Q: What surface of the target does the binder cover?

A: The target is the molybdopterin-guanine dinucleotide biosynthesis adapter protein. The binder, a nanobody, lies along its C-terminal helix and the strand and loop just before it, a surface with several acidic side chains. All the structures and binding outcomes here are computed, not measured.

Q: Here are the sequences, each numbered straight through, with no antibody numbering scheme.

Target: MAGKTMIPLLAFAAWSGTGKTTLLKKLIPALCARGIRPGLIKHTHHDMDVDKPGKDSYELRKAGAAQTIVASQQRWALMTETPDEEELDLQFLASRMDTSKLDLILVEGFKHEEIAKIVLFRDGAGHRPEELVIDRHVIAVASDVPLNLDVALLDINDVEGLADFVVEWMQKQNG

Starting binder: EVQLVESGGGVVQPGGSLRLSCVASRITVSEAGMAWYRQTPGNQRDWLATILSDGTLNYADSVKGRFTVSRDNAKNTVYLQMNSLRPEDTALYYCRDIIYQYWGQGTLVTVSS

Predicted starting complex, target first:
């Protein structure tokens, strides 16, 4: 990474049903409005296929292409087959991104990684506050109820406040 | 512990102006960044404006062009200059630090029609 400044990774961790994707759909535009160019790395536990049967790229990939690029004027995608991978490497995935075009990488689905993270909590989503794990990588908890924590407590429903917090945190990483 | 104290609220006629102050203690406004919110009865607090630690300013569309945030680092104070006030600006106004998320007690602004 010669000549590039390391950009921060920030994870969002939540139990299923907490509304993590819904929050990120609001947070990303709020970060963009503040001049931030966010990247996204998302882990899914399901066997994932990013194109459709019948498309040439799908058919040729299933025929045995180990890597495929599909490109247009508006966007491109690289697909790399990992049939034998037992563990995804977050740092490797981050290295595939063009950090000269990004200010921050948001990470979803890698809840055990040792990177800075915001933990989401909603009362009534099936878990008790006592089940929260607040390790040294948790920089804040975003919650819809008051919690007694040693880390910053954000309002999960205040997207502007979350965006402000993230931008201030990013600046202290560069600083 | 962190304390934020708002002041400068009052009663003003439509079209009038007020300047709110938020004095911070045990945090530095230029390091933590600060934001202004307001709340009407029965509603959640609405974000109005932010001054980030690097001086970057952001405003909600509803107040852009009428409200201005500034700060005085020597006095550890942020200001909200409110011009062209309307009856719908009647609310309890709060400041908040961005890093630690502490709130002030609020200062009441009433714009009587």
């Amino acid at each position: 990474m010669a000549g590039k400044t390391m950009i921060p990774l920030l994870a969002f961790a939540a139990w299923s049903g907490t509304g993590k994707t819904t929050l990120l759909k609001k947070l990303i535009p709020a970060l963009c409005a503040r001049g931030i160019r966010p990247g996204l790395i998302k882990h899914t536990h399901h066997d994932m296929d990013v194109d459709k049967p019948g498309k040439d790229s799908y058919e040729l990939r299933k025929a045995g292409a180990a890597q495929t690029i599909v490109a247009s004027q508006q966007r491109w995608a690289l697909m790399t087959e990992t049939p034998d991978e037992e563990e995804l490497d977050l740092q490797f995935l981050a290295s595939r991104m063009d950090t000269s075009k990004l200010d921050l990488i948001l990470v979803e689905g890698f809840k055990h990684e040792e990177i800075a993270k915001i933990v989401l909590f909603r009362d009534g989503a099936g878990h008790r506050p006592e089940e929260l794990v607040i390790d040294r990588h948790v920089i804040a908890v975003a919650s819809d109820v008051p919690l007694n924590l040693d880390v910053a407590l954000l309002d999960i429903n205040d997207v502007e406040g979350l965006a402000d917090f993230v931008v201030e945190w990013m600046q202290k990483q560069n600083g | 512990e962190v304390q934020l104290v708002e002041s400068g609220g009052g009663v003003v006629q439509p079209g009038g102006s007020l300047r709110l102050s938020c004095v911070a203690s045990r945090i530095t406004v230029s390091e933590a960044g600060m934001a202004w919110y307001r709340q009407t009865p029965g509603n959640q607090r609405d974000w109005l404006a932010t001054i980030l630690s690097d001086g970057t300013l952001n405003y909600a569309d509803s107040v852009k062009g009428r409200f201005t945030v500034s700060r005085d680092n020597a006095k550890n104070t942020v200001y909200l200059q409110m011009n062209s006030l309307r009856p719908e600006d009647t609310a309890l106004y709060y400041c908040r630090d961005i890093i630690y998320q502490y709130w002030g007690q609020g200062t009441l602004v009433t714009v009587s029609s």

Each round tries a substitution in the reference, the best binder so far. Weaker or stronger: the binder with R96Y?

A: Much weaker, by prediction. The binder's R96, in CDR3, forms a salt bridge with the target's D158. Tyrosine cannot supply that positive charge, and the variant finds no reliable placement on the target.

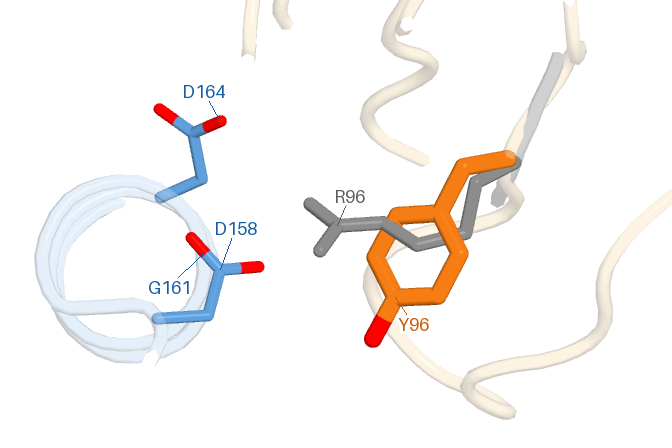
R96Y laid onto the reference pose near target D158, G161 and D164, with the old side chain gray, the new one orange and target residues blue. The close-ups each come from a single predicted structure, whose polar contacts are dashed; the description keeps to bonds found in a majority of the models.

Q: I'm thinking about I99D, also in CDR3. Worth it?

A: Probably not; binding is predicted to fall sharply. The binder's I99 rests against the target's E168 and K172. With aspartate, the complex cannot be modelled with confidence. It may be that losing nonpolar contact and putting a negative charge beside E168 outweigh any attraction to K172.

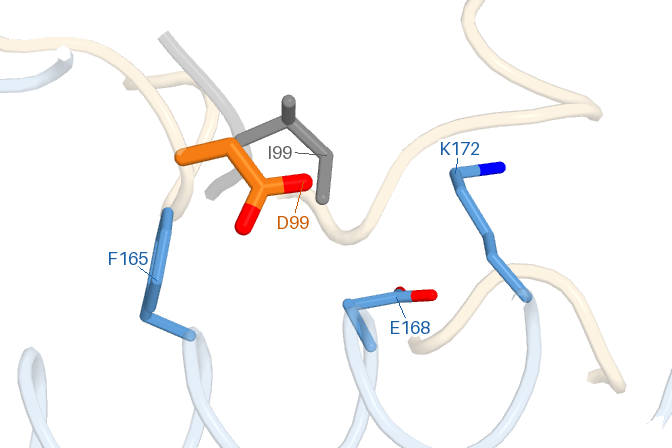
I99D laid onto the reference pose, with target F165, E168 and K172.

Q: True or false: the D54N variant is predicted to bind less tightly than the reference.

A: False; it is predicted to bind more tightly, and D54N is carried forward. Both side chains at this CDR2 position hydrogen-bond to the target's Q171. The amide keeps that bond while shedding a negative charge, which plausibly suits an acidic surface.

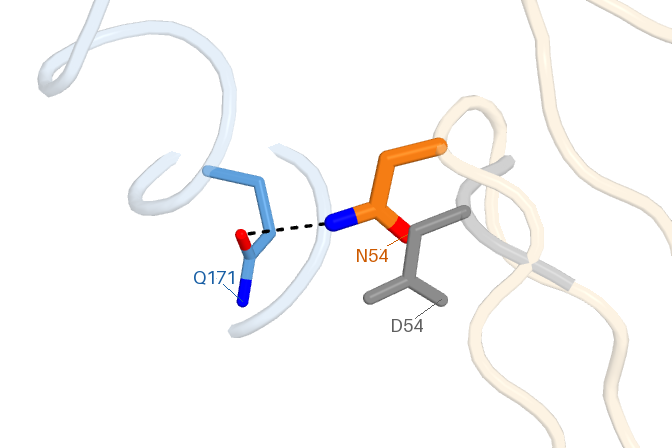
D54N beside target Q171.

Q: Would ordering Y100D give me a better binder than I have now?

A: No, the prediction is a worse one. Neither tyrosine nor aspartate at this CDR3 position keeps a lasting contact with the target, so contacts don't explain it. The added negative charge or a change in the loop's shape could be responsible.

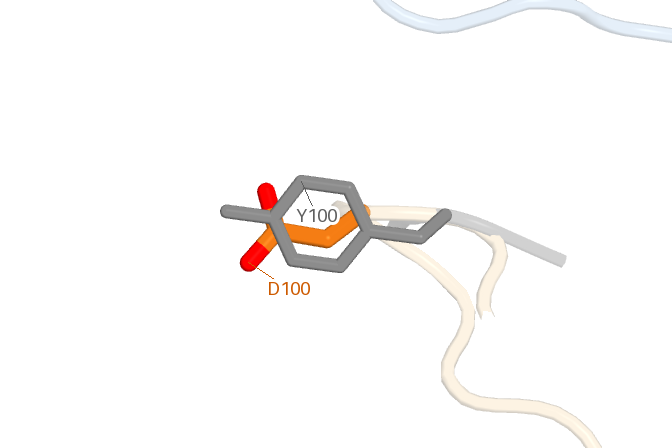
Y100D, with no target residue close enough to draw.

Q: What happens to binding when the binder carries R96A?

A: Predicted binding deteriorates greatly. Alanine gives up the salt bridge to the target's D158 and makes no stable contact of its own. The binder's S53 gains a hydrogen bond to target Q171, and its I98 and I99 settle against target F165, but these do not compensate. Since a small side chain fares badly too, tyrosine's bulk is unlikely to be the whole explanation for R96Y.

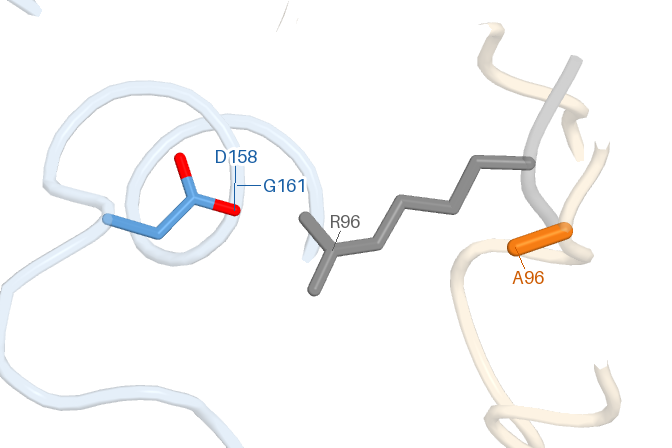
R96A with target D158 and G161.

Q: Weaker or stronger: the binder with T50N?

A: Stronger in the prediction, so T50N joins D54N in the reference. Like threonine, asparagine at this CDR2 position touches and hydrogen-bonds to the target's D164. The differences lie nearby: the binder's framework W47 now also touches and hydrogen-bonds to D164, while its L52 loses contact with target E168. The gain may come from a better fit around D164.

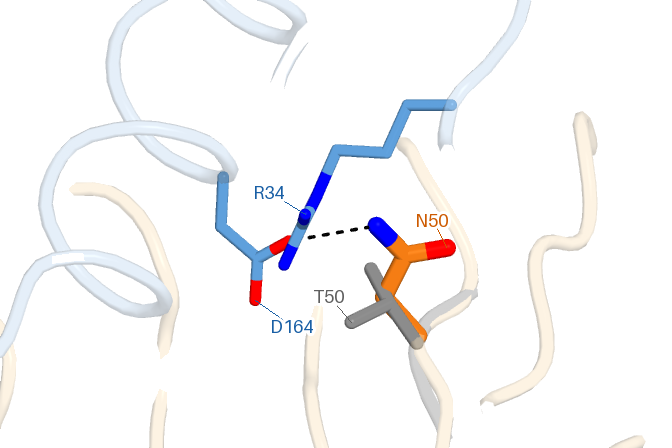
T50N with target R34 and D164.

Q: I'm considering I98H in CDR3. Is it worth making?

A: Probably not; a large drop in binding is predicted. The binder's I98 lies against the target's D164 and E168, one helical turn apart. Histidine leaves no dependable binding pose. A flat, polar ring may fit poorly where an aliphatic side chain nestles against the helix.

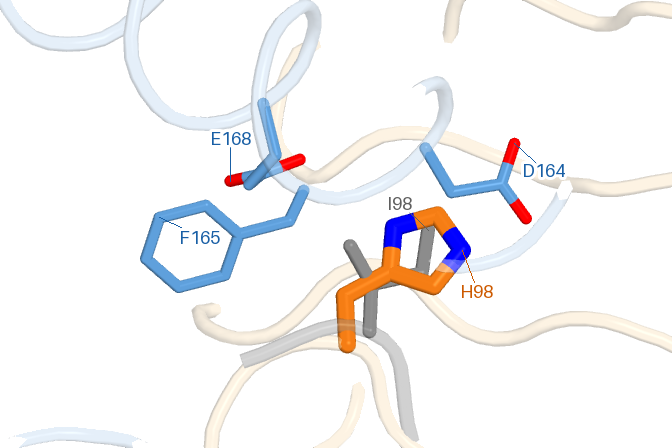
I98H laid onto the reference pose, with target D164, F165 and E168.

Q: True or false: I98L lowers predicted binding relative to the reference.

A: False; predicted binding is roughly equal, and isoleucine stays. Leucine covers the same target residues, D164 and E168. The binder's Y37 loses hydrogen bonds to target D158 and the G161 backbone but touches E160. The binder's S53 bonds to target Q171, and its Q101 meets target G161. Aliphatic character seems to matter more here than the exact branching.

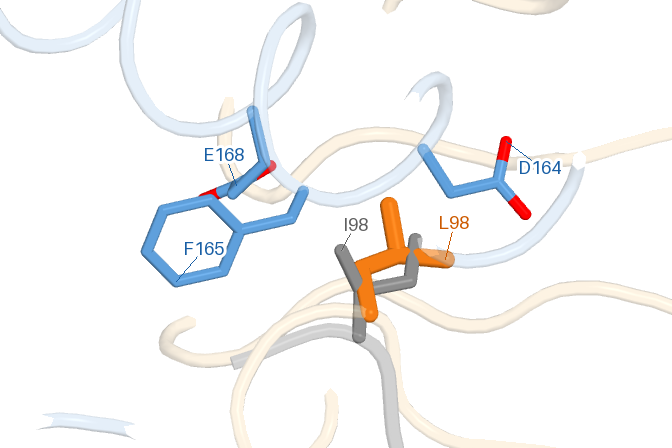
I98L with target D164, F165 and E168.

Q: Would ordering R96Y, now on top of D54N and T50N, give me a better binder?

A: No, a far worse one is predicted. The salt bridge to the target's D158 is lost, and again no convincing pose emerges. The two CDR2 substitutions apparently cannot make up for the missing arginine.

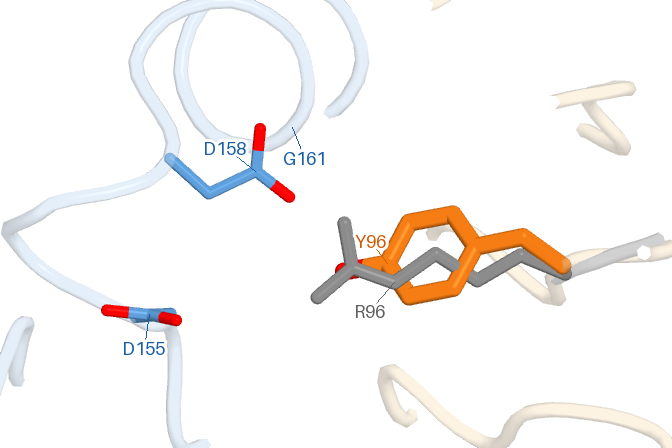
R96Y laid onto the updated reference pose, with target D155, D158 and G161.

Q: What happens to binding with I99R?

A: It is predicted to deteriorate badly. In this reference, the binder's I99 rests on the target's E168. Arginine instead brings a positive charge close to target K172, and the two probably repel. The binder's E31 backbone loses its hydrogen bond to K172, and its Y37 loses those to target D158 and the G161 backbone. With opposite charges on the target flanking it, position 99 seems ill suited to either sign.

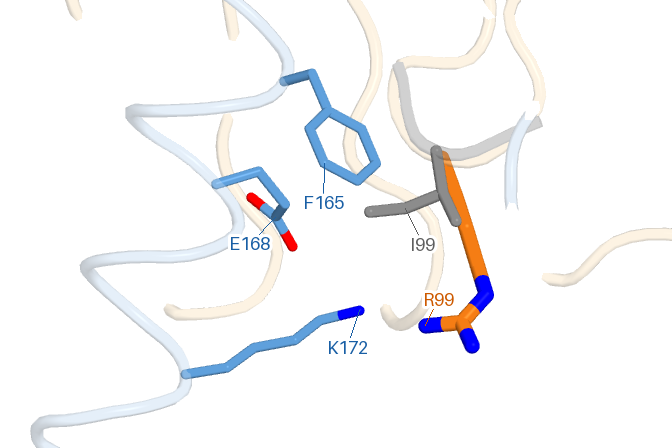
I99R with target F165, E168 and K172.

Q: Weaker or stronger: the binder with G33F, in CDR1?

A: Far weaker, according to the prediction. The binder's G33 only grazes the target's E168, and with phenylalanine the binder has no well-defined position on the target. The likely reason is that there is too little room against the helix for a large ring.

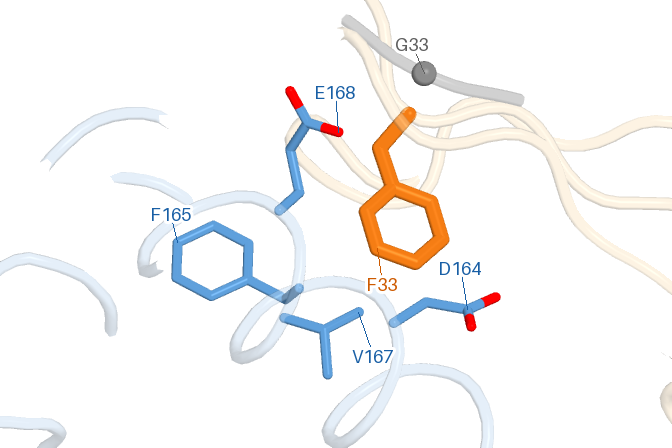
G33F laid onto the reference pose, with target D164, F165, V167 and E168.

Q: I'm thinking about its neighbor, with A32Y. Worth it?

A: Not for binding; no real change is expected, so alanine stays. Both side chains hardly reach the target's E168, suggesting that this position faces away from the interface and has room to spare. Elsewhere, the binder's Y100 gains contact with target A152, and its Y37 loses the hydrogen bond to the target's G161 backbone.

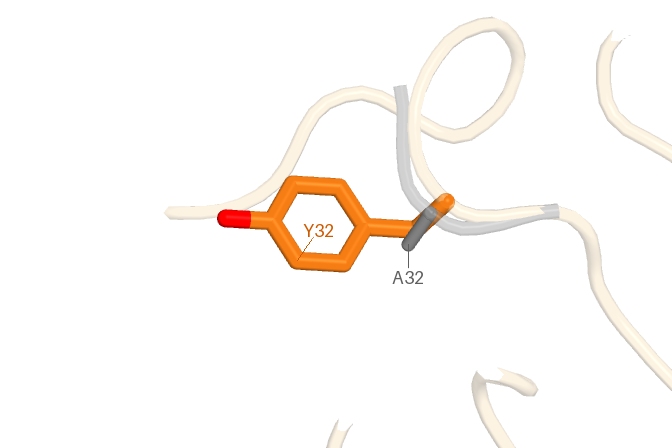
A32Y, with no target residue near enough to show.

Q: True or false: the I99M variant is predicted to hold the target less tightly than the reference does.

A: False; the two are predicted to bind about equally, and the reference is unchanged. Methionine keeps isoleucine's contact with the target's E168 and also reaches target F165. That fits a site that prefers uncharged, nonpolar side chains, though the extra contact brings no clear benefit.

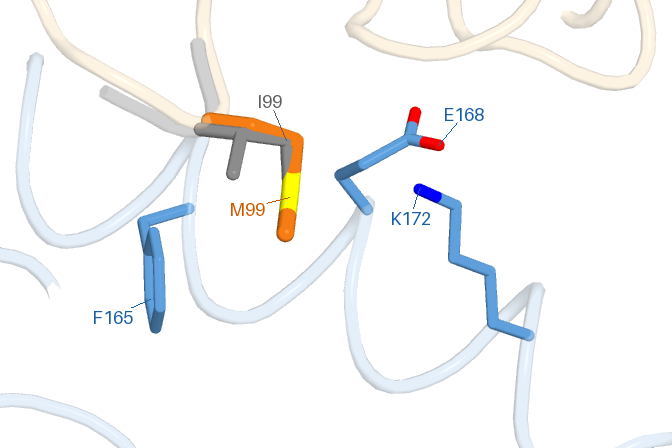
I99M with target F165, E168 and K172.

Q: Would ordering N50P get me a better binder?

A: No, a worse one, by prediction. Proline still touches the target's D164 but cannot donate asparagine's hydrogen bond. The binder's W47 slips off target R34 and D164, and its Y37 loses the bond to the target's G161 backbone. New contacts, from binder L52, S53 and R96 to target E168, Q171 and the L153 backbone respectively, do not offset this. Proline may also strain the binder's backbone.

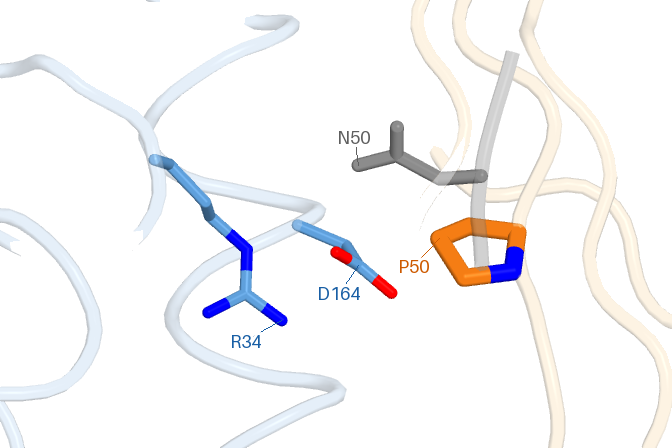
N50P with target R34 and D164.

Q: What happens to binding when the binder carries N58L?

A: It is predicted to improve, and N58L enters the reference. At this CDR2 position, asparagine leans on the target's R34, whereas leucine meets target V167, a natural hydrophobic partner. The binder's framework Y37 also changes partners, giving up hydrogen bonds to target D158 and the G161 backbone to touch E160 and bond to its backbone and to D164. The binder's E31 loses its backbone bond to target K172. Both the nonpolar contact and this rearrangement may contribute.

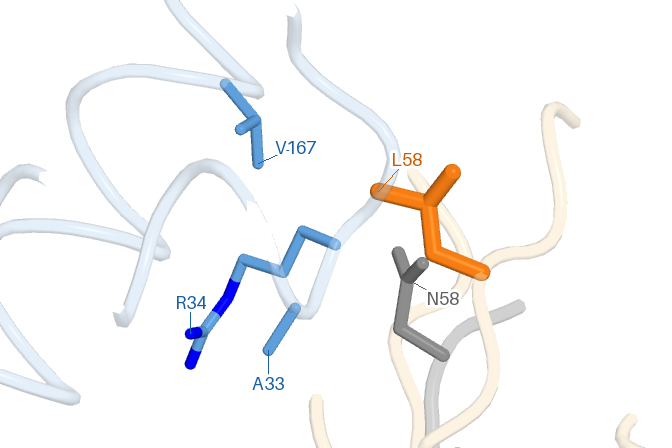
N58L with target A33, R34 and V167.

Q: Weaker or stronger: the binder with R96E?

A: Much weaker, the prediction says. Glutamate replaces the salt bridge with a negative charge that would face the target's D158, and no trustworthy pose results. Every replacement tried here removes the positive charge, which points to that charge as essential.

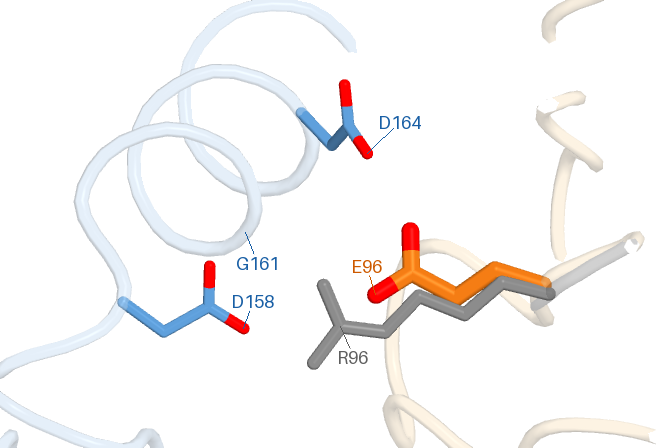
R96E laid onto the reference pose, with target D158, G161 and D164.

Q: I'm thinking about N54H. Is that worth it?

A: Not for binding; it is expected to stay about level, so asparagine remains. Histidine loses the hydrogen bond to the target's Q171 but still lies against it and also touches target K172, while the binder's T56 picks up a bond to Q171. This supports the idea that the earlier gain at position 54 comes from removing aspartate's charge.

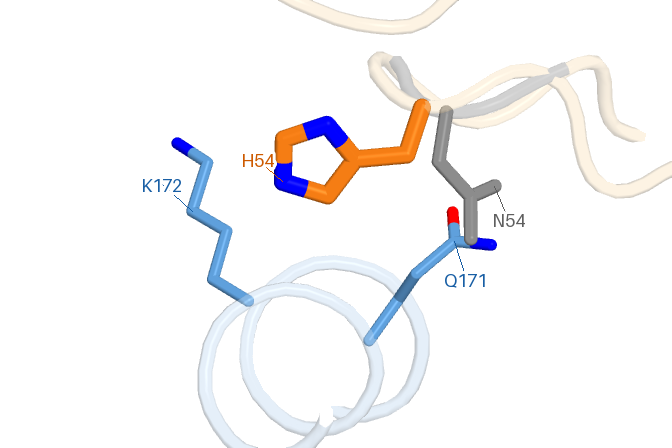
N54H with target Q171 and K172.

Q: Which design comes out best overall?

A: The one carrying T50N, D54N and N58L. It is predicted to bind far better than the starting binder, and its interface is modelled with confidence.

Final binder: EVQLVESGGGVVQPGGSLRLSCVASRITVSEAGMAWYRQTPGNQRDWLANILSNGTLLYADSVKGRFTVSRDNAKNTVYLQMNSLRPEDTALYYCRDIIYQYWGQGTLVTVSS

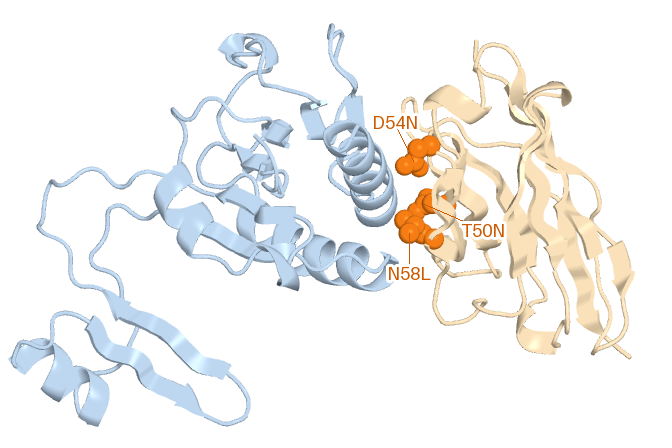
The whole final complex, with the target pale blue, the binder pale orange and the side chains that differ from the start as orange spheres.

Q: So what does this target want from a binder?

A: The predictions favor arginine at binder position 96, paired with the target's D158. Beside it, they favor nonpolar side chains against the helix: isoleucine or leucine at 98, on target D164 and E168, and isoleucine or methionine at 99, near target F165.

In CDR2, they favor asparagine at 50, which in the final model hydrogen-bonds to target R34 and D164, a neutral polar residue at 54 beside target Q171, and leucine at 58 on target V167. The binder's Y37 and W47 also engage target E160 and D164, its L52 and S53 meet target E168 and Q171, and its Q101 meets target L154 and G161, though none of these five is varied.

The predictions argue against replacing the binder's R96, and against either charge at 99, histidine at 98, a bulky ring at 33, proline at 50, and aspartate at 54 or 100.